The target is a porin family protein from Pseudomonadota.

Target sequence: MKKTLISFAAAAVLAGTVSAQAEDSVFAGPYAGLEIGYNDFNYDAGPVDASSDGFTYGGFAGYRYQLDSSILLGAEARIGESTASVDGGSSVTIDFGRQLGIDATVGTTFGEQDDILAFAFVGYENLRATAHYAGEKASSDLDGIRFGVGGEYAFADNLSLRATFAYTDYENDVRNIQLLTGLVYNF

Starting minibinder: PSIPEVLAQRREATKARYRRLKEARERDGDEDLDAELREAMVFYIFAHAFPDVFNEIFERRYRRALAQ

Computed backbone of the complex, before any changes:
């Protein structure tokens, strides 16, 4: 809860004083949200083609600028946690954890009330992994390029429901697919 | 050999072990190898995909062995 409140306060500060014009869609301007979902890590390196999956959860905050009546451009920062791991029995385990990212977005609205947003994004993702072996552990970060598509449905004045499909290509031939659902507050 | 060379040799050994076990499993159809093959697979992923953590852990172990 304390982290969530701090995240919303930080998002509010980042959203600043820029406000949508009266004619802009509900998706224009600053927003913040929470999401949960599934990620699947794939390791296609040389003779190995393996995968592991896990649960993911996190928060995000961003801003969308209404370019015209139907096109929105934006940026979004994300922080999250993954529970995926690679378990080689009793001798070695690789656990994934913190994910951080920043994306550029582009989207368009649909529907008679402009209450549906479809968007695409590309950005940066950082993943922390911890390996455990023989009573020892060490952590490292992987960097990657994240991209995908998503949609939002504005079901109340300042609230929308989000679904996201993301693909991240990390260094060292580590790849990730995420399927996420979230709740977005549009300021 | 230098410590970086020892670590690189150890990382390559994980690839060779995985390859040998995978070929044996496929050739013989021996399901008893599945657990060992999974362990070898995870060690290869550890060494290849996460070389920084692999090197840190095995360097500590190697230096410890040299001191004894």
């Amino acid at each position: 809860m304390k982290k969530t409140l701090i995240s919303f306060a930080a998002a509010a500060v980042l959203a600043g004083t820029v406000s949508a014009q009266a004619e802009d869609s509900v998706f224009a301007g600053p927003y913040a949200g929470l999401e949960i979902g599934y990620n699947d890590f794939n390791y296609d390196a040389g003779p190995v083609d393996a995968s592991s999956d896990g649960f993911t959860y996190g928060g995000f905050a961003g801003y969308r600028y209404q370019l015209d009546s139907s096109i929105l451009l934006g940026a979004e920062a994300r922080i999250g946690e993954s529970t995926a791991s690679v378990d080689g029995g009793s001798s070695v385990t690789i656990d994934f954890g913190r994910q951080l990212g920043i994306d550029a977005t582009v989207g368009t609205t649909f529907g008679e009330q402009d209450d549906i947003l479809a968007f695409a994004f590309v950005g940066y993702e950082n993943l922390r992994a911890t390996a455990h072996y023989a009573g020892e552990k060490a952590s490292s970060d992987l960097d990657g390029i994240r991209f995908g598509v998503g949609g939002e449905y504005a079901f109340a004045d300042n609230l929308s429901l989000r679904a996201t499909f993301a693909y991240t290509d990390y260094e060292n031939d580590v790849r990730n697919i995420q399927l996420l659902t979230g709740l977005v507050y549009n300021f | 050999p230098s410590i970086p060379e020892v670590l690189a040799q150890r990382r390559e050994a994980t690839k060779a072990r995985y390859r040998r076990l995978k070929e044996a499993r496929e050739r013989d159809g021996d399901e008893d190898l599945d657990a060992e093959l999974r362990e070898a697979m995870v060690f290869y992923i550890f060494a290849h995909a996460f070389p920084d953590v692999f090197n840190e852990i095995f360097e500590r172990r190697y230096r410890r062995a040299l001191a004894q």

Every structure and every change in binding described here is a computational prediction, not an experimental observation.

## Round 1: F46→Y

Binder F46, in helix 2, rests against target V92, I94 and A131, and F46→Y adds a hydroxyl to its ring. Computed binding goes down, so the starting design remains the running best. The variant cannot be placed reliably on the target. A likely reason is that this nonpolar patch offers neither room for a longer side chain nor a partner for the hydroxyl.

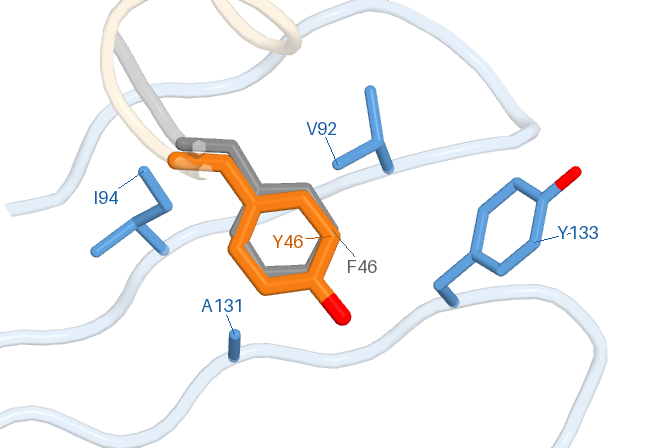
F46→Y near target V92, I94, A131 and Y133, with the old side chain gray, the new one orange and target residues blue. The close-ups each come from a single predicted structure, whose polar contacts are dashed; the discussion ignores those that don't recur across predictions.

## Round 2: K15→R

K15→R exchanges one positive side chain for another in helix 1, where the lysine touches target loop residue P47. The replacement is predicted to be harmless, but brings no gain and is not kept. Arginine meets P47 too, probably because either residue can lay its hydrocarbon stem against the proline ring.

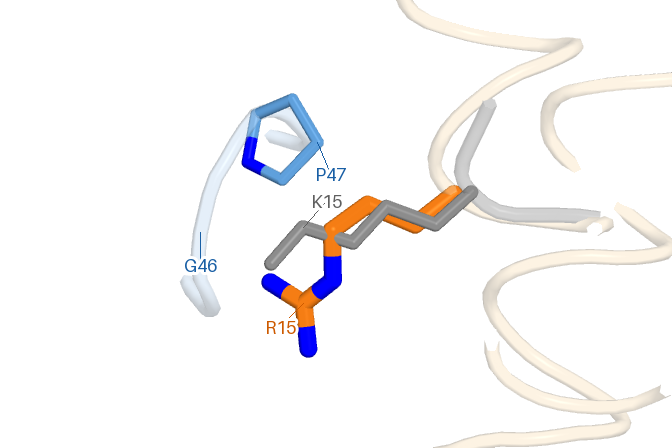
K15→R beside target G46 and P47.

## Round 3: R60→Y

In helix 3, binder R60 forms a salt bridge with target E136 and a hydrogen bond to the backbone of target K137. R60→Y is predicted to be harmful and is dropped. No dependable bound structure emerges. Tyrosine is neutral and less flexible, so it presumably gives up the charge pairing and struggles to reach the backbone.

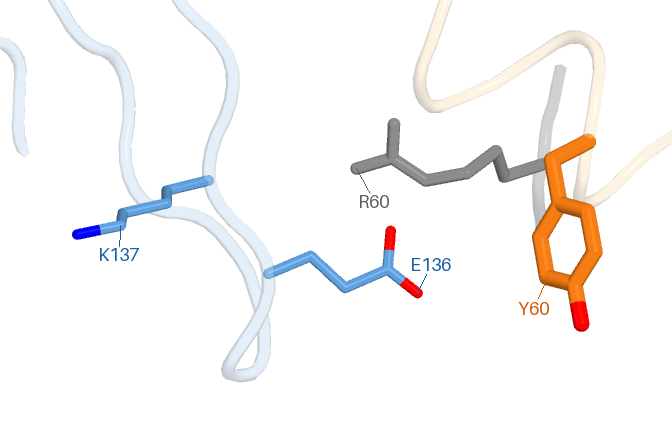
R60→Y with target E136 and K137.

## Round 4: R38→N

R38→N shortens and neutralizes a helix 2 side chain that hydrogen-bonds to the backbone of target D87. Computed binding stays about level, and the running best is unchanged. Asparagine bonds to the same residue's backbone, which suggests that a polar group is enough here, even without a positive charge.

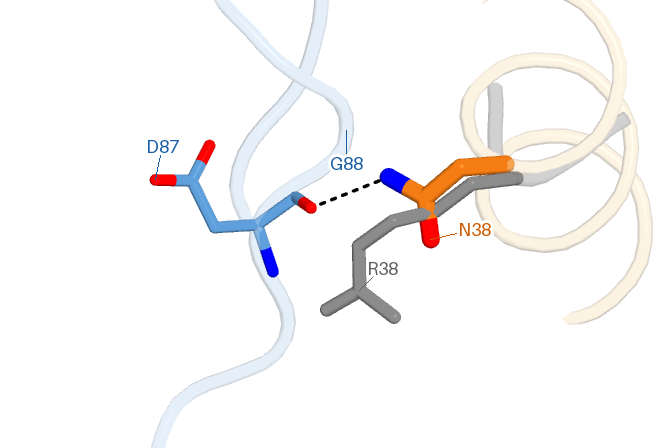
R38→N next to target D87 and G88.

## Round 5: D52→A

Binder D52, near the start of helix 3, only grazes target S140. Removing its carboxylate with D52→A is predicted to make little difference and is not carried forward. Alanine is just as peripheral, so the acid appears dispensable. Elsewhere, binder Y44 and A49 pick up target Y43, and binder I45 reaches target I94, with no net predicted benefit.

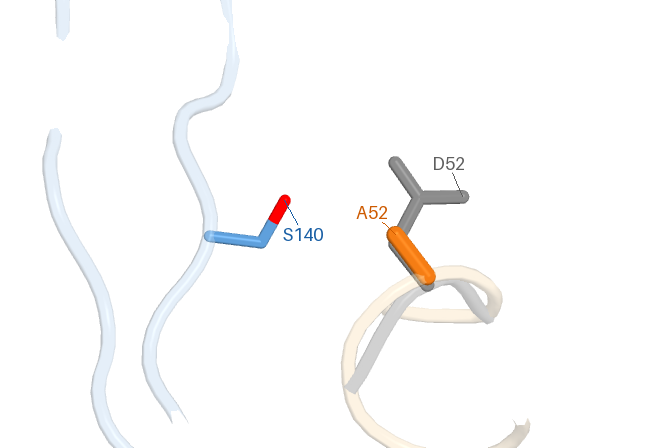
D52→A alongside target S140.

## Round 6: I57→K

I57→K puts a charge in helix 3, where the isoleucine lies across target strand residues A131, Y133, E136, K137 and A138. Computed binding goes down, and isoleucine stays. The variant's placement is uncertain. Although target E136 might attract a lysine, the loss of a branched nonpolar side chain and the nearness of target K137 plausibly outweigh that.

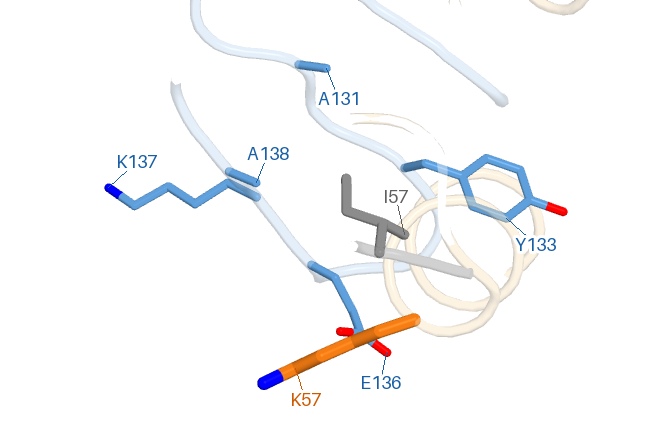
I57→K, laid onto the earlier design's pose, among target A131, Y133, E136, K137 and A138.

## Round 7: F46→L

F46→L trades the helix 2 ring that contacts target V92, I94 and A131 for a smaller aliphatic group. The replacement is predicted to be helpful and enters the running best.

Leucine keeps target I94 and A131 but lets go of V92. Binder V42 and I45 now reach target I94, while binder F50 leaves it; binder V42 also loses target V86, and binder I57 loses target K137. Together with the tyrosine result, this suggests that a compact nonpolar residue lets helix 2 settle more comfortably on the strands.

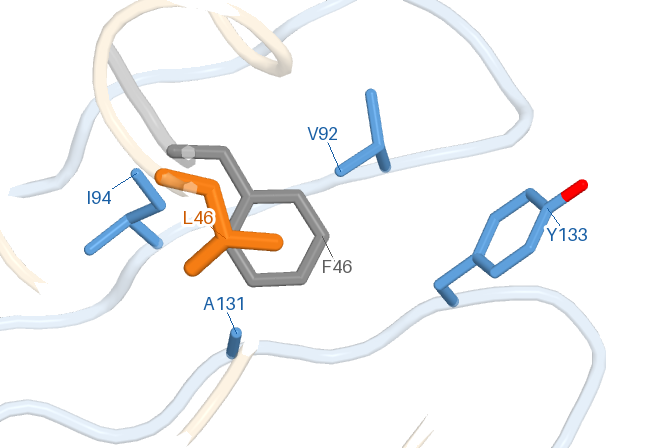
F46→L facing target V92, I94, A131 and Y133.

## Round 8: R19→S

Binder R19 in helix 1 makes only glancing contact with target P47. With R19→S, computed binding hardly moves, and the running best keeps its arginine. Serine also just brushes P47, so neither length nor charge seems to matter much at this edge of the interface.

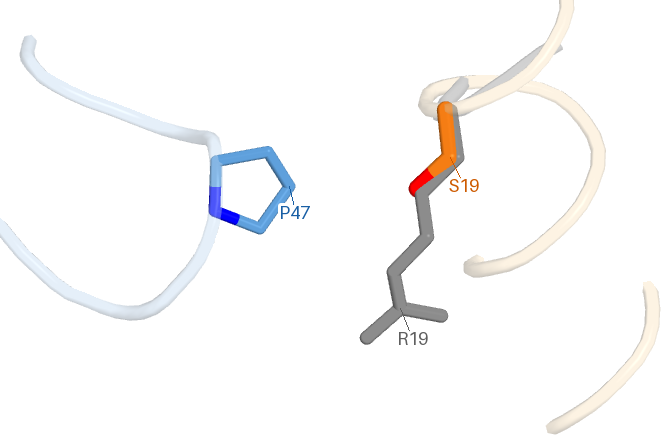
R19→S near target P47.

## Round 9: H48→F

In the running best, H48 of helix 2 leans on target Y43 and hydrogen-bonds to target D173. H48→F, which makes the ring nonpolar, is predicted to be harmless but is not adopted. Phenylalanine loses those contacts and merely skims target A45 and N172, while binder F50 regains target I94. Either that compensates, or the histidine's contacts contribute little.

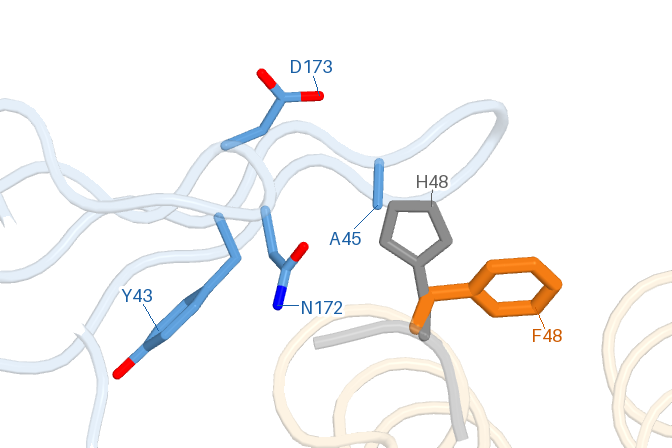
H48→F with target Y43, A45, N172 and D173.

## Round 10: F58→V

F58→V removes a helix 3 ring that sits against target Y133. Computed binding is essentially unchanged, and the replacement is set aside. Valine has no lasting contact with the target, and binder F50 again picks up target I94. The ring may be expendable because other binder residues, including F43 and I57, also cover Y133.

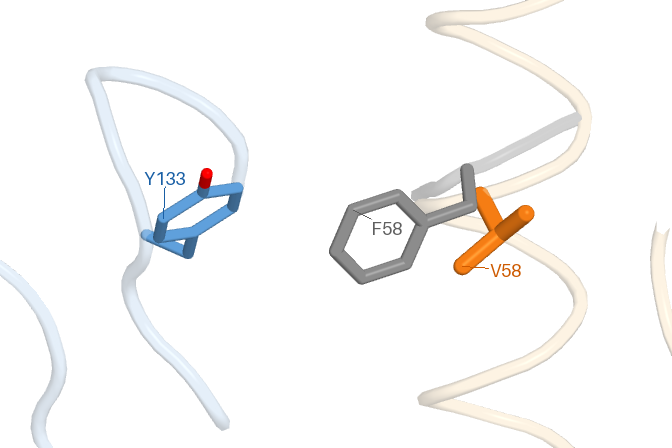
F58→V beside target Y133.

## Round 11: F43→L

Binder F43 in helix 2 touches target V92 and Y133, and F43→L makes it smaller while keeping it nonpolar. Computed binding goes up, so the running best now carries F46→L + F43→L.

Leucine holds the same partners. Around it, binder V42 recovers target V86, binder F50 recovers target I94, and binder R61 comes against target E136. The benefit therefore seems to come from a closer fit of the surrounding residues once the bulky ring is gone.

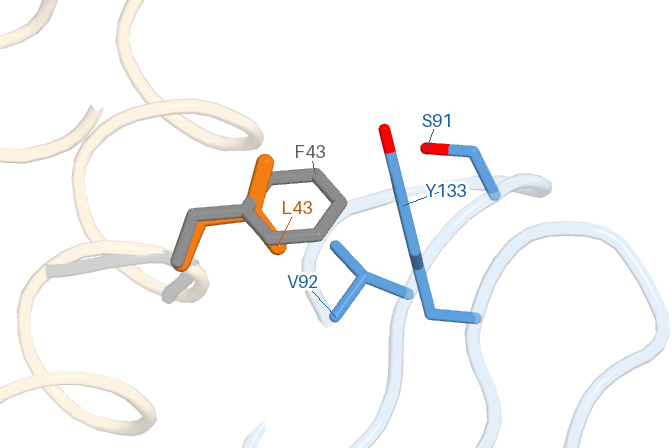
F43→L next to target S91, V92 and Y133.

## Round 12: R38→L

R38→L places a nonpolar side chain where the helix 2 arginine hydrogen-bonds to the backbone of target D87 and lies against target G88. It is predicted to be harmful and is discarded. Leucine still touches G88 but cannot make the bond. Binder K15 also gains target P47, and binder V53 loses target A131. Since asparagine keeps the bond and is tolerated in round 4, its loss is the likeliest cause.

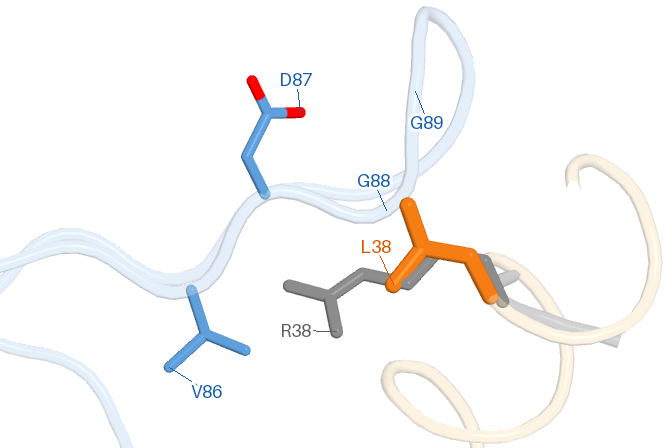
R38→L by target V86, D87, G88 and G89.

## Round 13: V53→K

Binder V53 in helix 3 sits on target strand residues A131, A138, S139 and S140. V53→K sends computed binding sharply down and is not kept. The variant has no trustworthy bound arrangement. Helix and sheet probably lie too close here to admit a long, charged side chain.

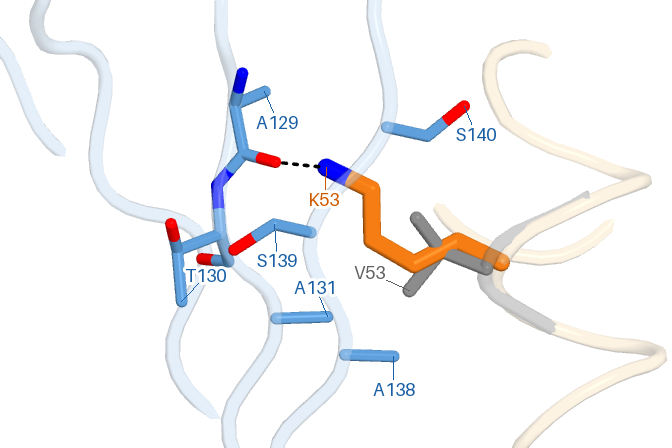
V53→K among target A129, T130, A131, A138, S139 and S140.

## Round 14: V53→A

V53→A trims the same valine, which contacts target A131, A138, S139 and S140, to a methyl side chain. This is predicted to be helpful and joins both leucines in the running best.

Alanine retains target A138 and S139 and makes a backbone hydrogen bond to S140. Binder D52 gains a backbone bond to S140 as well, and binder F50 now touches that serine. Binder L46 gives up target I94, and the alanine falls short of target A131. A small side chain apparently lets the binder's backbone approach the strand, which also fits the lysine result.

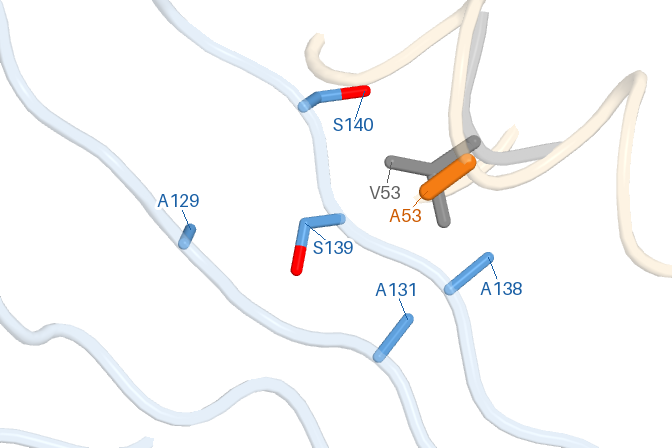
V53→A facing target A129, A131, A138, S139 and S140.

## Round 15: R64→K

Late in helix 3, binder R64 forms a salt bridge with target E136. R64→K leaves computed binding about where it was, and the running best stands. Lysine makes the same bridge, so either positive residue appears to serve.

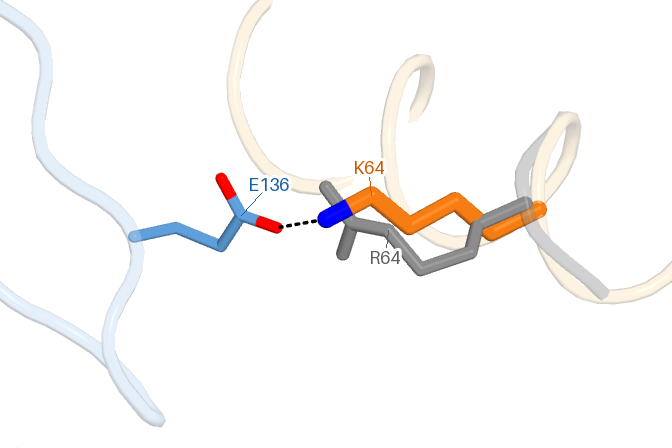
R64→K with target E136.

## Round 16: R10→E

R10→E reverses the charge of a helix 1 residue at the fringe of target Y133. The predicted effect is neutral, and the replacement is not retained. Glutamate makes no persistent target contact. Binder A49 gains target Y43 and binder I57 gains target K137, while binder L43 loses target V92 and binder H48 loses target A45 and D173. These shifts may cancel or simply be minor.

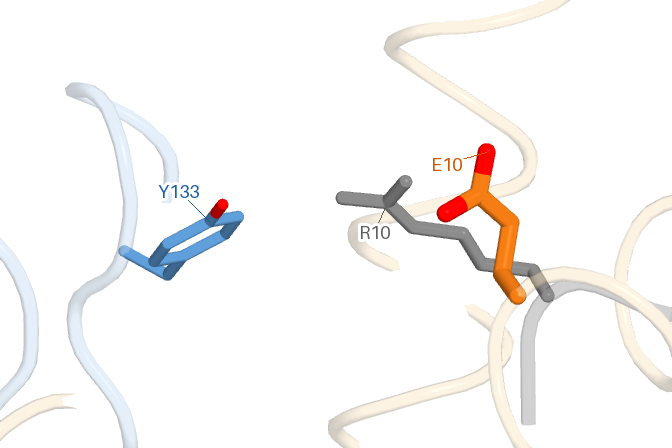
R10→E near target Y133.

## Round 17: A35→E

Binder A35 in helix 2 has no stable contact with the target. Adding an acid through A35→E is predicted to be harmless, though alanine remains in the running best. Glutamate also stays clear of the target, which probably explains the tolerance. Binder A49, I57 and H48 shift as in round 16, and binder K22 loses its hydrogen bond to the backbone of target P47.

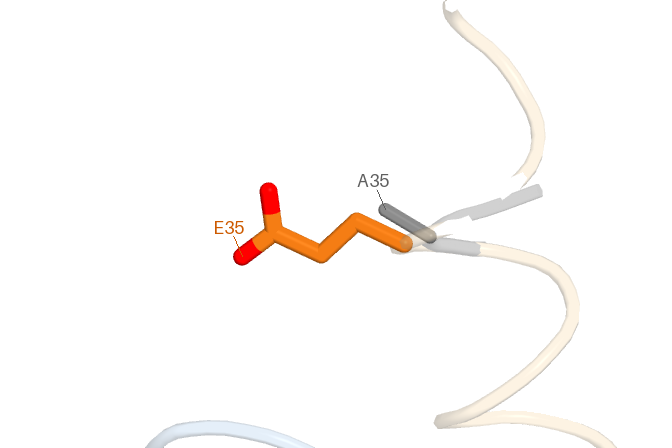
A35→E, with no target residue close enough to be drawn.

## Round 18: P51→T

P51→T replaces the proline that opens helix 3 and lightly brushes target S140 and N172. Computed binding goes down steeply, so proline stays. The variant cannot be positioned with confidence, and such faint contacts do not explain so large a drop. Proline may instead hold the turn that presents binder F50 and A53 to the target.

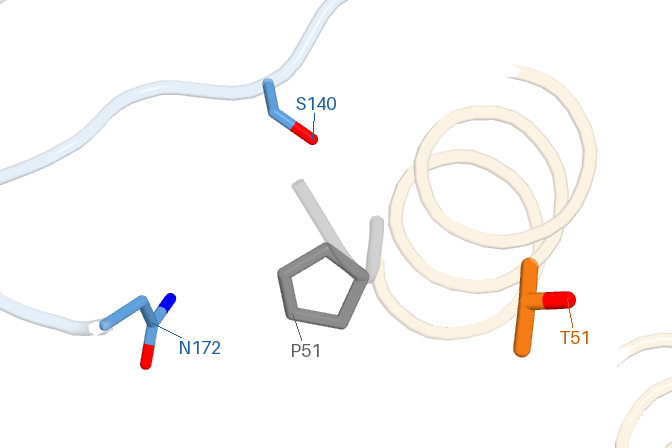
P51→T, laid onto the earlier design's pose, near target S140 and N172.

## The best design

The best variant overall carries F43→L + F46→L + V53→A. Its predicted binding is far better than that of the starting design, and its interface is modelled with confidence.

Final sequence: PSIPEVLAQRREATKARYRRLKEARERDGDEDLDAELREAMVLYILAHAFPDAFNEIFERRYRRALAQ

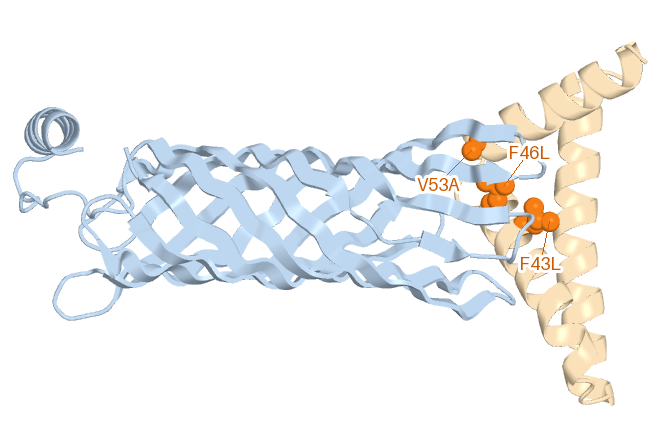
The whole final complex, with the target pale blue, the binder pale orange and the side chains that differ from the start as orange spheres.

## What this target wants from a binder

The predictions favor a close, mostly nonpolar fit of helices 2 and 3 against the target's strands. At binder positions 43 and 46, facing the patch of target V92, I94, A131 and Y133, leucine is preferred to phenylalanine. Position 53 does best with alanine, which seems to allow backbone bonding to target S140, and position 57 favors isoleucine over lysine. Binder V42, I45 and F50 complete the modelled nonpolar core, though they are not varied here.

Around that core, the predictions favor a hydrogen-bond donor at binder position 38 for the backbone of target D87, arginine at 60 for target E136 and K137, and proline at 51. Binder positions 10, 15, 19, 35, 48, 52, 58 and 64 each tolerate the replacement tried.

The changes predicted to cost most are lysine at binder position 53 and threonine at 51. Tyrosine at 46 or 60, lysine at 57 and leucine at 38 also lower computed binding and are best avoided.